Side-chain substitutions in a minibinder against a DUF3127 domain-containing protein

A tryptophan on a strand, just beyond a loop, marked the binding site on the target, a DUF3127 domain-containing protein from Bacteroidales. The rest of the site mixed further aromatic rings with charged side chains. The binder was a helical protein of 94 residues.

Target sequence: MEVRGKIIVVQPIQTGEGKNGTWKKQEYVIEYDRNAQYPRKMMFNLWGDRIDQFNIQEGQDLKISFDIDCREYNGRWYNDIRAWRVEPDNESGGMQPIDQPLPPPEIPPSDPADDLPF

Starting binder sequence: SEARLERVFELTSDNANPMLAAYEAREAAGEDTRAPEYPAMFTVMSMALNPQDAIENIPEDYIRDRLSEFLDFLEEEPEQFAELIAAVRDFLAQ

In silico complex, binder last:
């Protein structure tokens, strides 16, 4: 399963301690369907070295591949959404692919192939 | 007992990084990570982040079911996780 959107929240890292060192979890919120009248939000997480490898930052336009599981606690069911792949989102965010303030204005392409020599 | 469960979470914390490495290796090898032992592993790790909260607030029957599934994850590397396997089995035998 996957969504495309902008990272709007990066939560503080949660850490555990053991004899073999620290281990960690981090939670994020992506806002997807941003071109719709009512964009939607999804919270997801990463564990361990994937936090550092994927290095998700607030404001990034990303495609998130994830698994959904659900846990029951005291008669309530809670979603656990874990990402297993993160990629730049070039199809929905083609106007400003980097954090630079201003490239010269360009006409948005109607075909992505016209805009990808980089 | 509570002491046995505390030991399970302590050993879970000790093994968290090796377990994450094992999970990633199995995923890369094409194992079906939708199988119940994989969500159970992450549930048990979540409890081990706050073990006292888990012991006080999560129903023991739920914990037992997750630990039973978690054994299937651990037993794929029985030598690597031997001490944790023993602690889980000891708790479940109660």
């Amino acid at each position: 399963m996957e969504v495309r959107g902008k990272i709007i929240v990066v939560q503080p890292i949660q850490t555990g301690e053991g004899k073999n060192g620290t281990w960690k979890k981090q939670e994020y919120v992506i806002e997807y369907d941003r071109n719709a009248q009512y964009p939607r939000k999804m919270m997801f997480n990463l564990w361990g070295d994937r936090i550092d490898q994927f290095n998700i930052q607030e404001g990034q336009d990303l495609k998130i591949s994830f698994d959904i599981d659900c846990r029951e606690y005291n008669g309530r069911w809670y979603n656990d959404i874990r990402a297993w792949r993160v990629e730049p989102d070039n199809e929905s965010g083609g106007m400003q692919p980097i954090d630079q303030p201003l490239p010269p204005p360009e006409i948005p392409p109607s075909d992505p192939a016209d805009d990808l020599p980089f | 007992s509570e002491a046995r469960l505390e030991r399970v979470f302590e050993l879970t914390s000790d093994n968290a990084n090796p377990m994450l490495a094992a999970y990633e290796a199995r995923e890369a090898a094409g194992e079906d990570t939708r199988a119940p032992e994989y969500p159970a592993m992450f549930t048990v790790m979540s409890m081990a982040l706050n073990p006292q909260d888990a012991i006080e607030n999560i129903p023991e029957d739920y914990i037992r079911d997750r630990l039973s599934e978690f054994l299937d994850f651990l037993e794929e590397e029985p030598e690597q996780f031997a001490e944790l396997i023993a602690a889980v089995r000891d708790f479940l035998a109660q």

All structures described here, and every gain, loss or tie, were computed rather than measured. Each trial made substitutions in the running best, initially the starting binder, and only improvements were carried forward.

Trial 1. F42S removed a ring that lay against target Trp47 and Arg82. The prediction was that it left the binder holding less tightly. Ser42 hydrogen-bonded to target Arg82, apparently a poor exchange for aromatic packing.

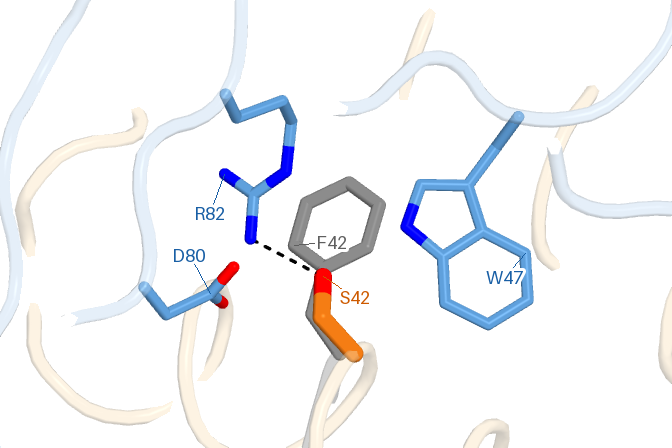
F42S, with the old side chain gray, the new one orange, and target Trp47, Asp80 and Arg82 blue. Each close-up shows one of several predicted models, with close polar atoms joined by dashes; a bond that most other predictions lack is treated as absent in the text.

Trial 2. D14W replaced an aspartate hydrogen-bonded to target Lys19 and Asn20, and S46I a serine that grazed target Lys25, Trp47 and Arg71. Computationally, this binder compared very unfavorably with the running best. No reliable complex emerged; lost hydrogen bonds or added bulk could have been responsible.

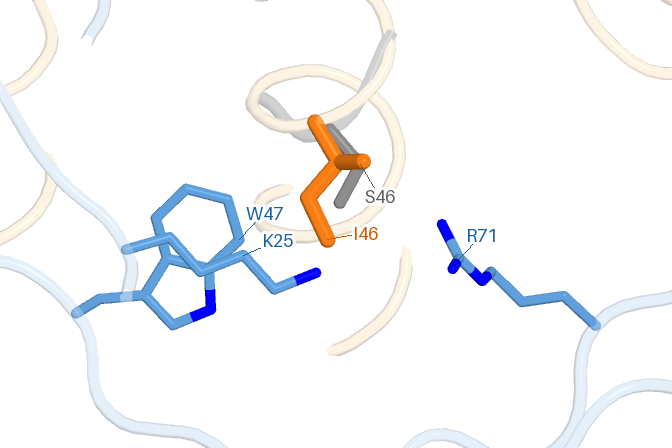
S46I, overlaid on the earlier pose, with target Lys25, Trp47 and Arg71.

Trial 3. S13Q and N17D changed residues resting on target Trp23, the asparagine also hydrogen-bonding to the backbone of target Thr22. For this pair, predicted binding was far lower. The binder's placement was uncertain, but a longer side chain or a new charge may have suited the ring's surroundings poorly.

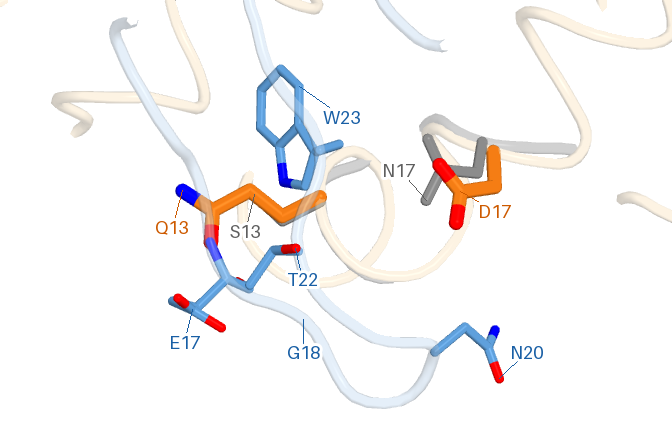
S13Q and N17D, overlaid on the earlier pose, with target Asn20, Thr22 and Trp23.

Trial 4. L49A shortened a leucine nestled against target Trp23, Lys25 and Trp47. Compared with the running best, it was predicted to reduce affinity greatly. No dependable binding mode remained, probably because a methyl group could not fill the space between the tryptophans.

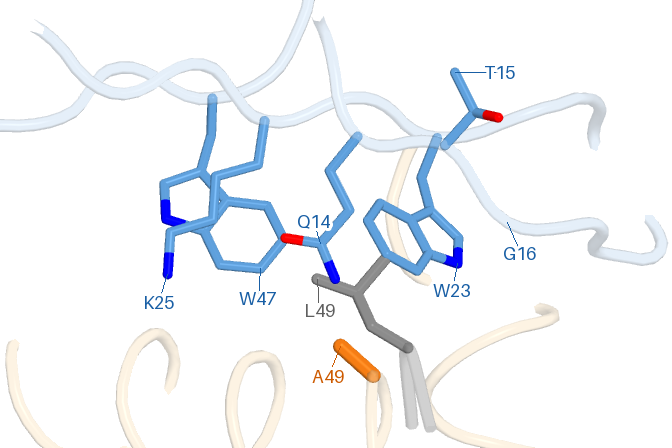
L49A with target Trp23, Lys25 and Trp47.

Trial 5. L49I exchanged the same leucine for its isomer. The modelled consequence for complex formation was a loss. Ile49 still reached target Trp23 and Trp47 but not Lys25, suggesting that the position of the branch mattered as well as hydrophobicity.

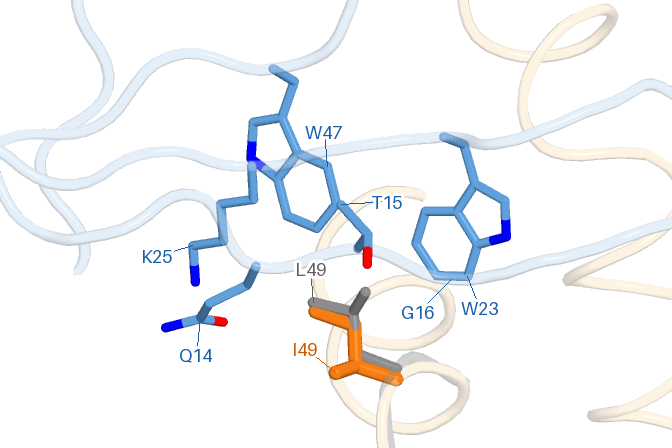
L49I with target Trp23, Lys25 and Trp47.

Trial 6. P39Y replaced a proline touching target Asp69, while L49Y again altered the leucine between the tryptophans. In the model, they left the binder attached far less tightly. The complex could not be placed with confidence, and either new ring might have crowded the interface.

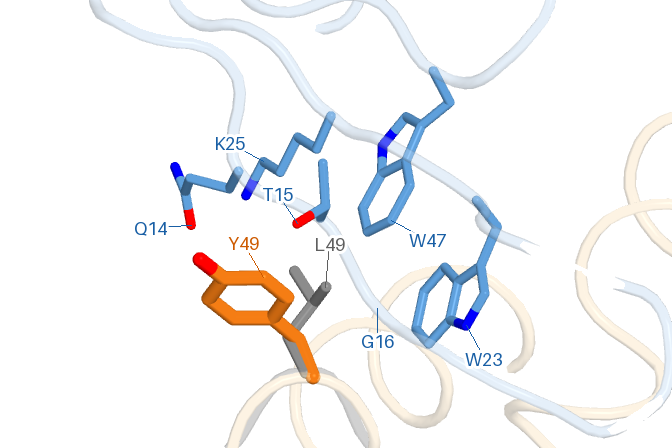
L49Y, overlaid on the earlier pose, with target Trp23, Lys25 and Trp47.

Trial 7. A16I and I58F enlarged residues contacting target Trp23 and Tyr73, respectively. Computationally, the variant bound much less favorably than the running best. It had no trustworthy pose, perhaps because one or both positions lacked room.

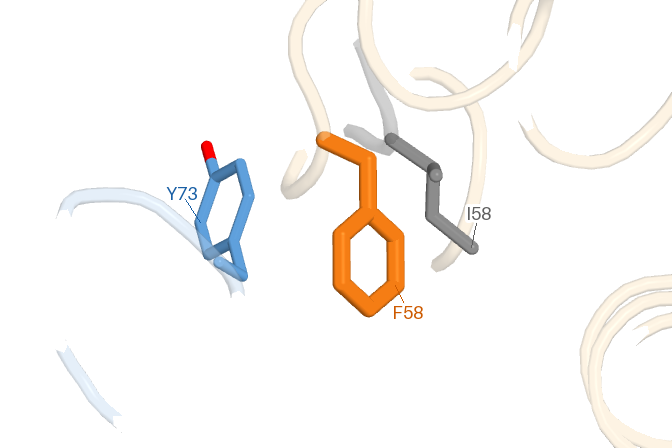
I58F with target Tyr73.

Trial 8. P59F replaced a proline against target Tyr73, and Y62W a tyrosine against target Glu72. For this pair, predicted binding was higher, and both were carried forward. Phe59 lay against target Tyr73 and hydrogen-bonded to it through the backbone, while Trp62 bonded to the backbone of target Glu72 and touched Tyr73 and Phe118. Binder Thr43 gained a hydrogen bond to target Arg71, and binder Ser46 and Met47 met target Phe118. Broader packing and new bonds plausibly helped, though neither substitution could be credited alone.

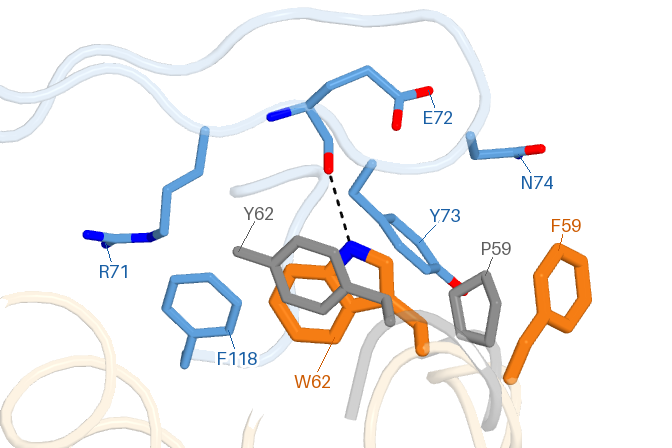
P59F and Y62W with target Glu72, Tyr73 and Phe118.

Trial 9. M47I altered the methionine now touching target Phe118. Relative to the running best, it was predicted to reduce affinity. Ile47 kept that contact and added target Pro117, but among other shifts binder Ile58 left target Tyr73, which may have outweighed the gains.

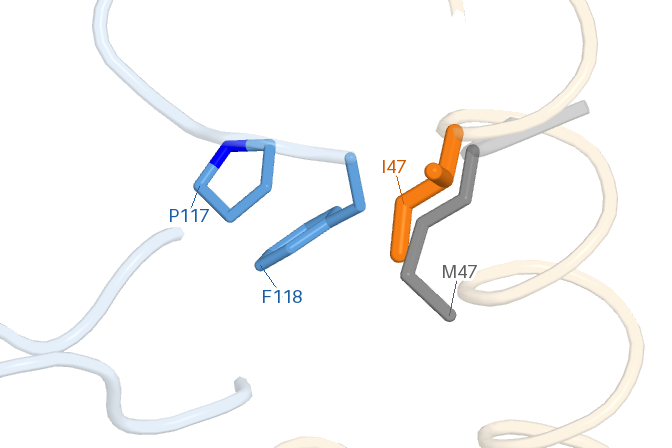
M47I with target Pro117 and Phe118.

Trial 10. A54I enlarged an alanine with no persistent target contact. The computed effect on complex formation was a loss. Ile54 made no lasting contact either, but binder Thr43 lost its bond to target Arg71, and binder Ser46 and Met47 left target Phe118, suggesting an indirect disturbance of the second helix.

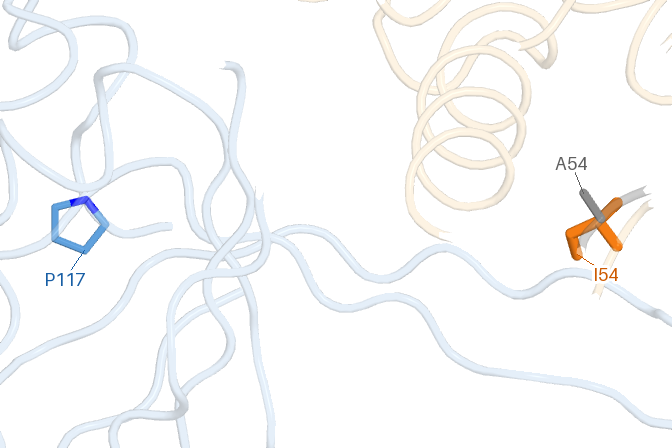
A54I with target Pro117.

Trial 11. E24D shortened a glutamate salt-bridged to target Arg50, S46D put a charge on a residue touching target Phe118, and W62Y replaced the tryptophan contacting target Glu72, Tyr73 and Phe118. Together they were expected to leave the binder holding far less tightly. No convincing complex formed; an acid beside a nonpolar ring was one of several possible causes.

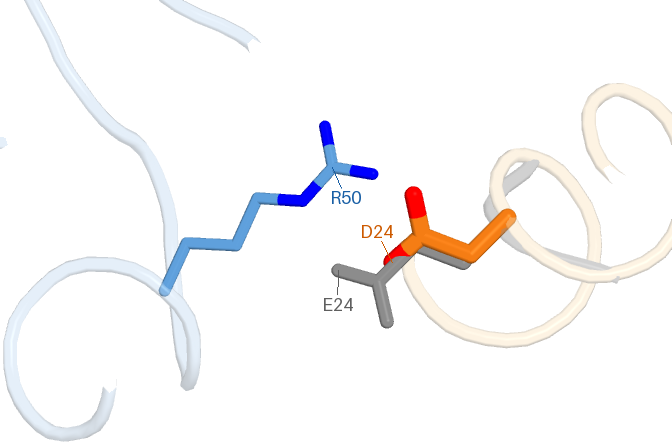
E24D, overlaid on the earlier pose, with target Arg50.

Trial 12. W62D replaced that same tryptophan with a small acid. Computationally, the variant bound more favorably than the running best and succeeded it. Asp62 touched target Tyr73 and hydrogen-bonded to the backbone of target Asn74, a residue that also gained backbone bonds from binder Asn57 and Phe59. This rearranged network seemingly outweighed the lost packing against target Phe118.

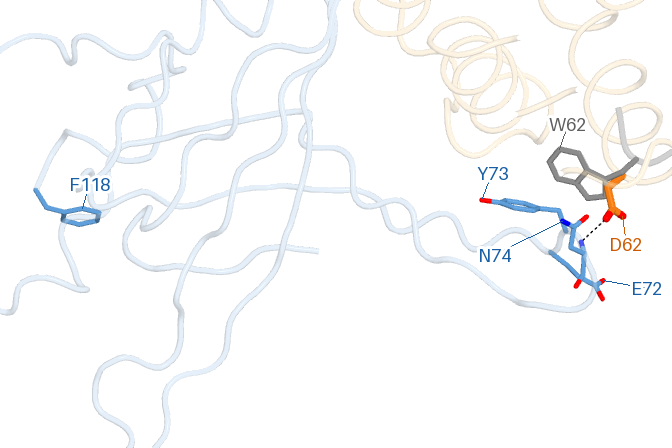
W62D with target Tyr73, Asn74 and Phe118.

Trial 13. D14E lengthened the aspartate holding target Lys19 and Asn20, and E24K reversed the charge paired with target Arg50. For this pair, predicted binding was far lower. No reliable pose was found, but repulsion from the arginine or misaligned hydrogen bonds to the loop could explain the loss.

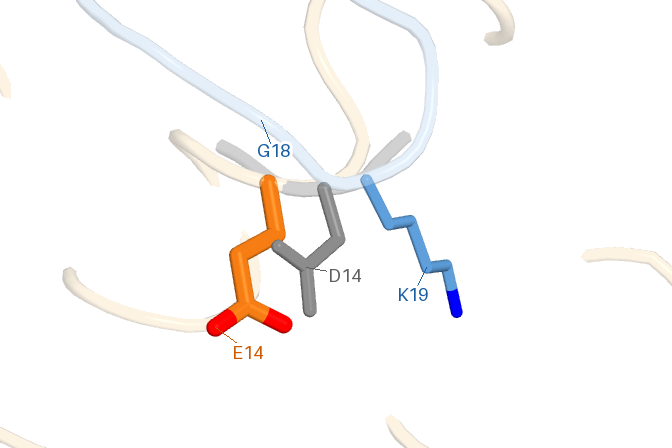
D14E with target Gly18 and Lys19.

Trial 14. T12V changed a threonine without lasting target contact, E27R a glutamate salt-bridged to target Arg50, and D62W the aspartate contacting target Tyr73 and Asn74. Compared with the running best, they were predicted to enhance affinity, and all were kept. Arg27 formed a salt bridge with target Asp67 and lay against target Trp84, while Val12 stayed out of steady contact. Trp62 touched target Arg71 and Tyr73 and bonded to the Glu72 backbone, and the backbone bonds of binder Asn57 and Phe59 returned to target Tyr73. Since aspartate had outperformed tryptophan at position 62, Arg27 was a plausible but unproven source of the gain.

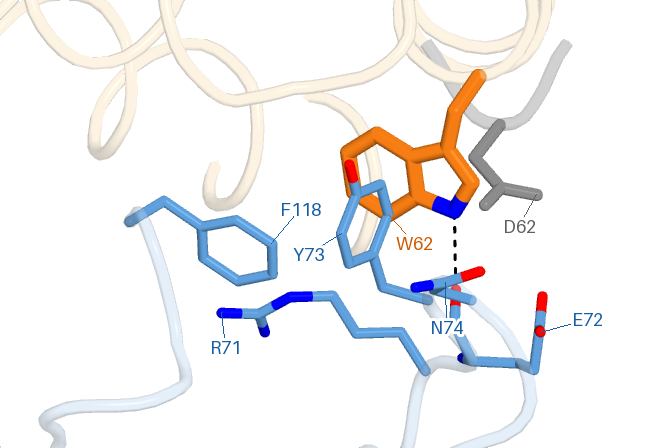
D62W with target Arg71, Glu72, Tyr73 and Asn74.

Trial 15. M45L replaced a methionine lying against target Trp23 and Trp47. By prediction, it left the binder holding about as tightly, and it was not adopted. Leu45 touched the same rings, suggesting that either hydrophobic side chain would serve.

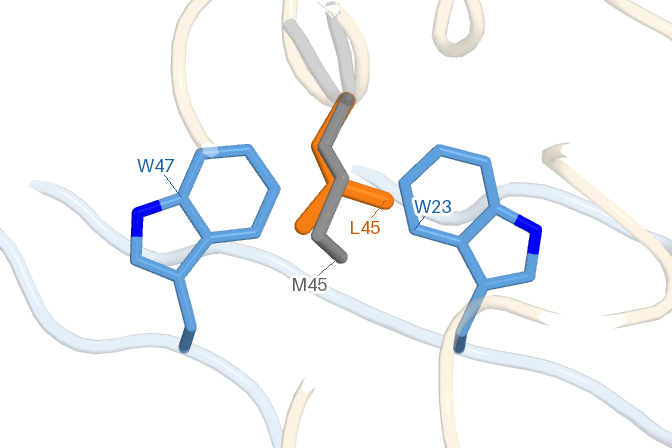
M45L with target Trp23 and Trp47.

Trial 16. F42Y added a hydroxyl to the ring against target Trp47 and Arg82, and W62Y replaced the tryptophan contacting target Arg71, Glu72 and Tyr73. Computationally, this binder compared unfavorably with the running best. Tyr42 kept its partners, whereas Tyr62 retained only target Tyr73. That lost contact may have been the cause, although a cost from the Tyr42 hydroxyl could not be excluded.

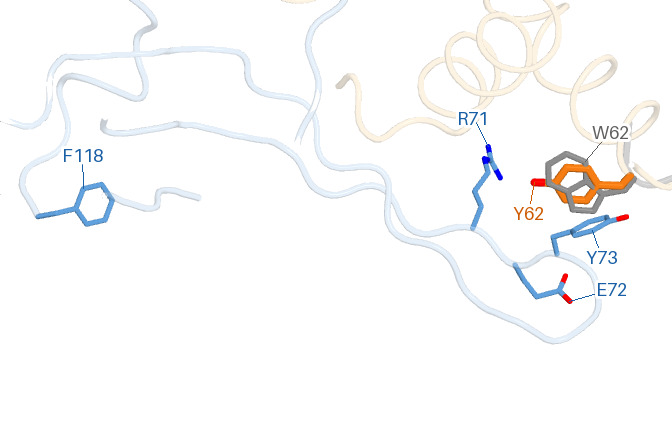
W62Y with target Arg71, Glu72 and Tyr73.

The best design overall came from trial 14. It carried T12V, E27R, P59F and Y62W and was predicted to bind far better than the starting binder, with a confidently modelled interface.

Final binder sequence: SEARLERVFELVSDNANPMLAAYEARRAAGEDTRAPEYPAMFTVMSMALNPQDAIENIFEDWIRDRLSEFLDFLEEEPEQFAELIAAVRDFLAQ

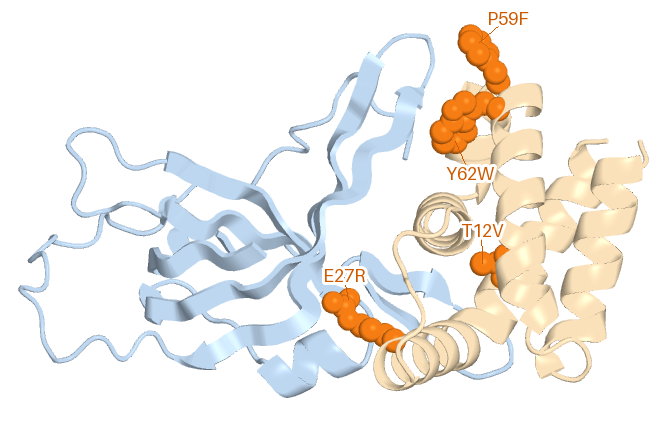
The final complex, with the target pale blue, the binder pale orange and side chains differing from the start as orange spheres.

The predictions favored close hydrophobic packing around target Trp23 and Trp47, supplied by leucine at binder position 49, phenylalanine at 42, and methionine or leucine at 45. Around this core, the best design kept binder Ser13, Ala16 and Asn17, with Asp14 holding the target loop and Glu24 pairing with target Arg50, although these positions were tested only in combinations. Gains accompanied binder Arg27 beside target Asp67 and Trp84, and binder Phe59 against target Tyr73. Binder position 62 accepted tryptophan or aspartate, each hydrogen-bonding to the target backbone. The predictions argued against shrinking or rebranching binder Leu49, removing the ring of Phe42, and placing isoleucine at 47 or 54. Less certainly, they also disfavored added bulk near target Trp23, bulk or negative charge at binder position 46, and a positive charge facing target Arg50.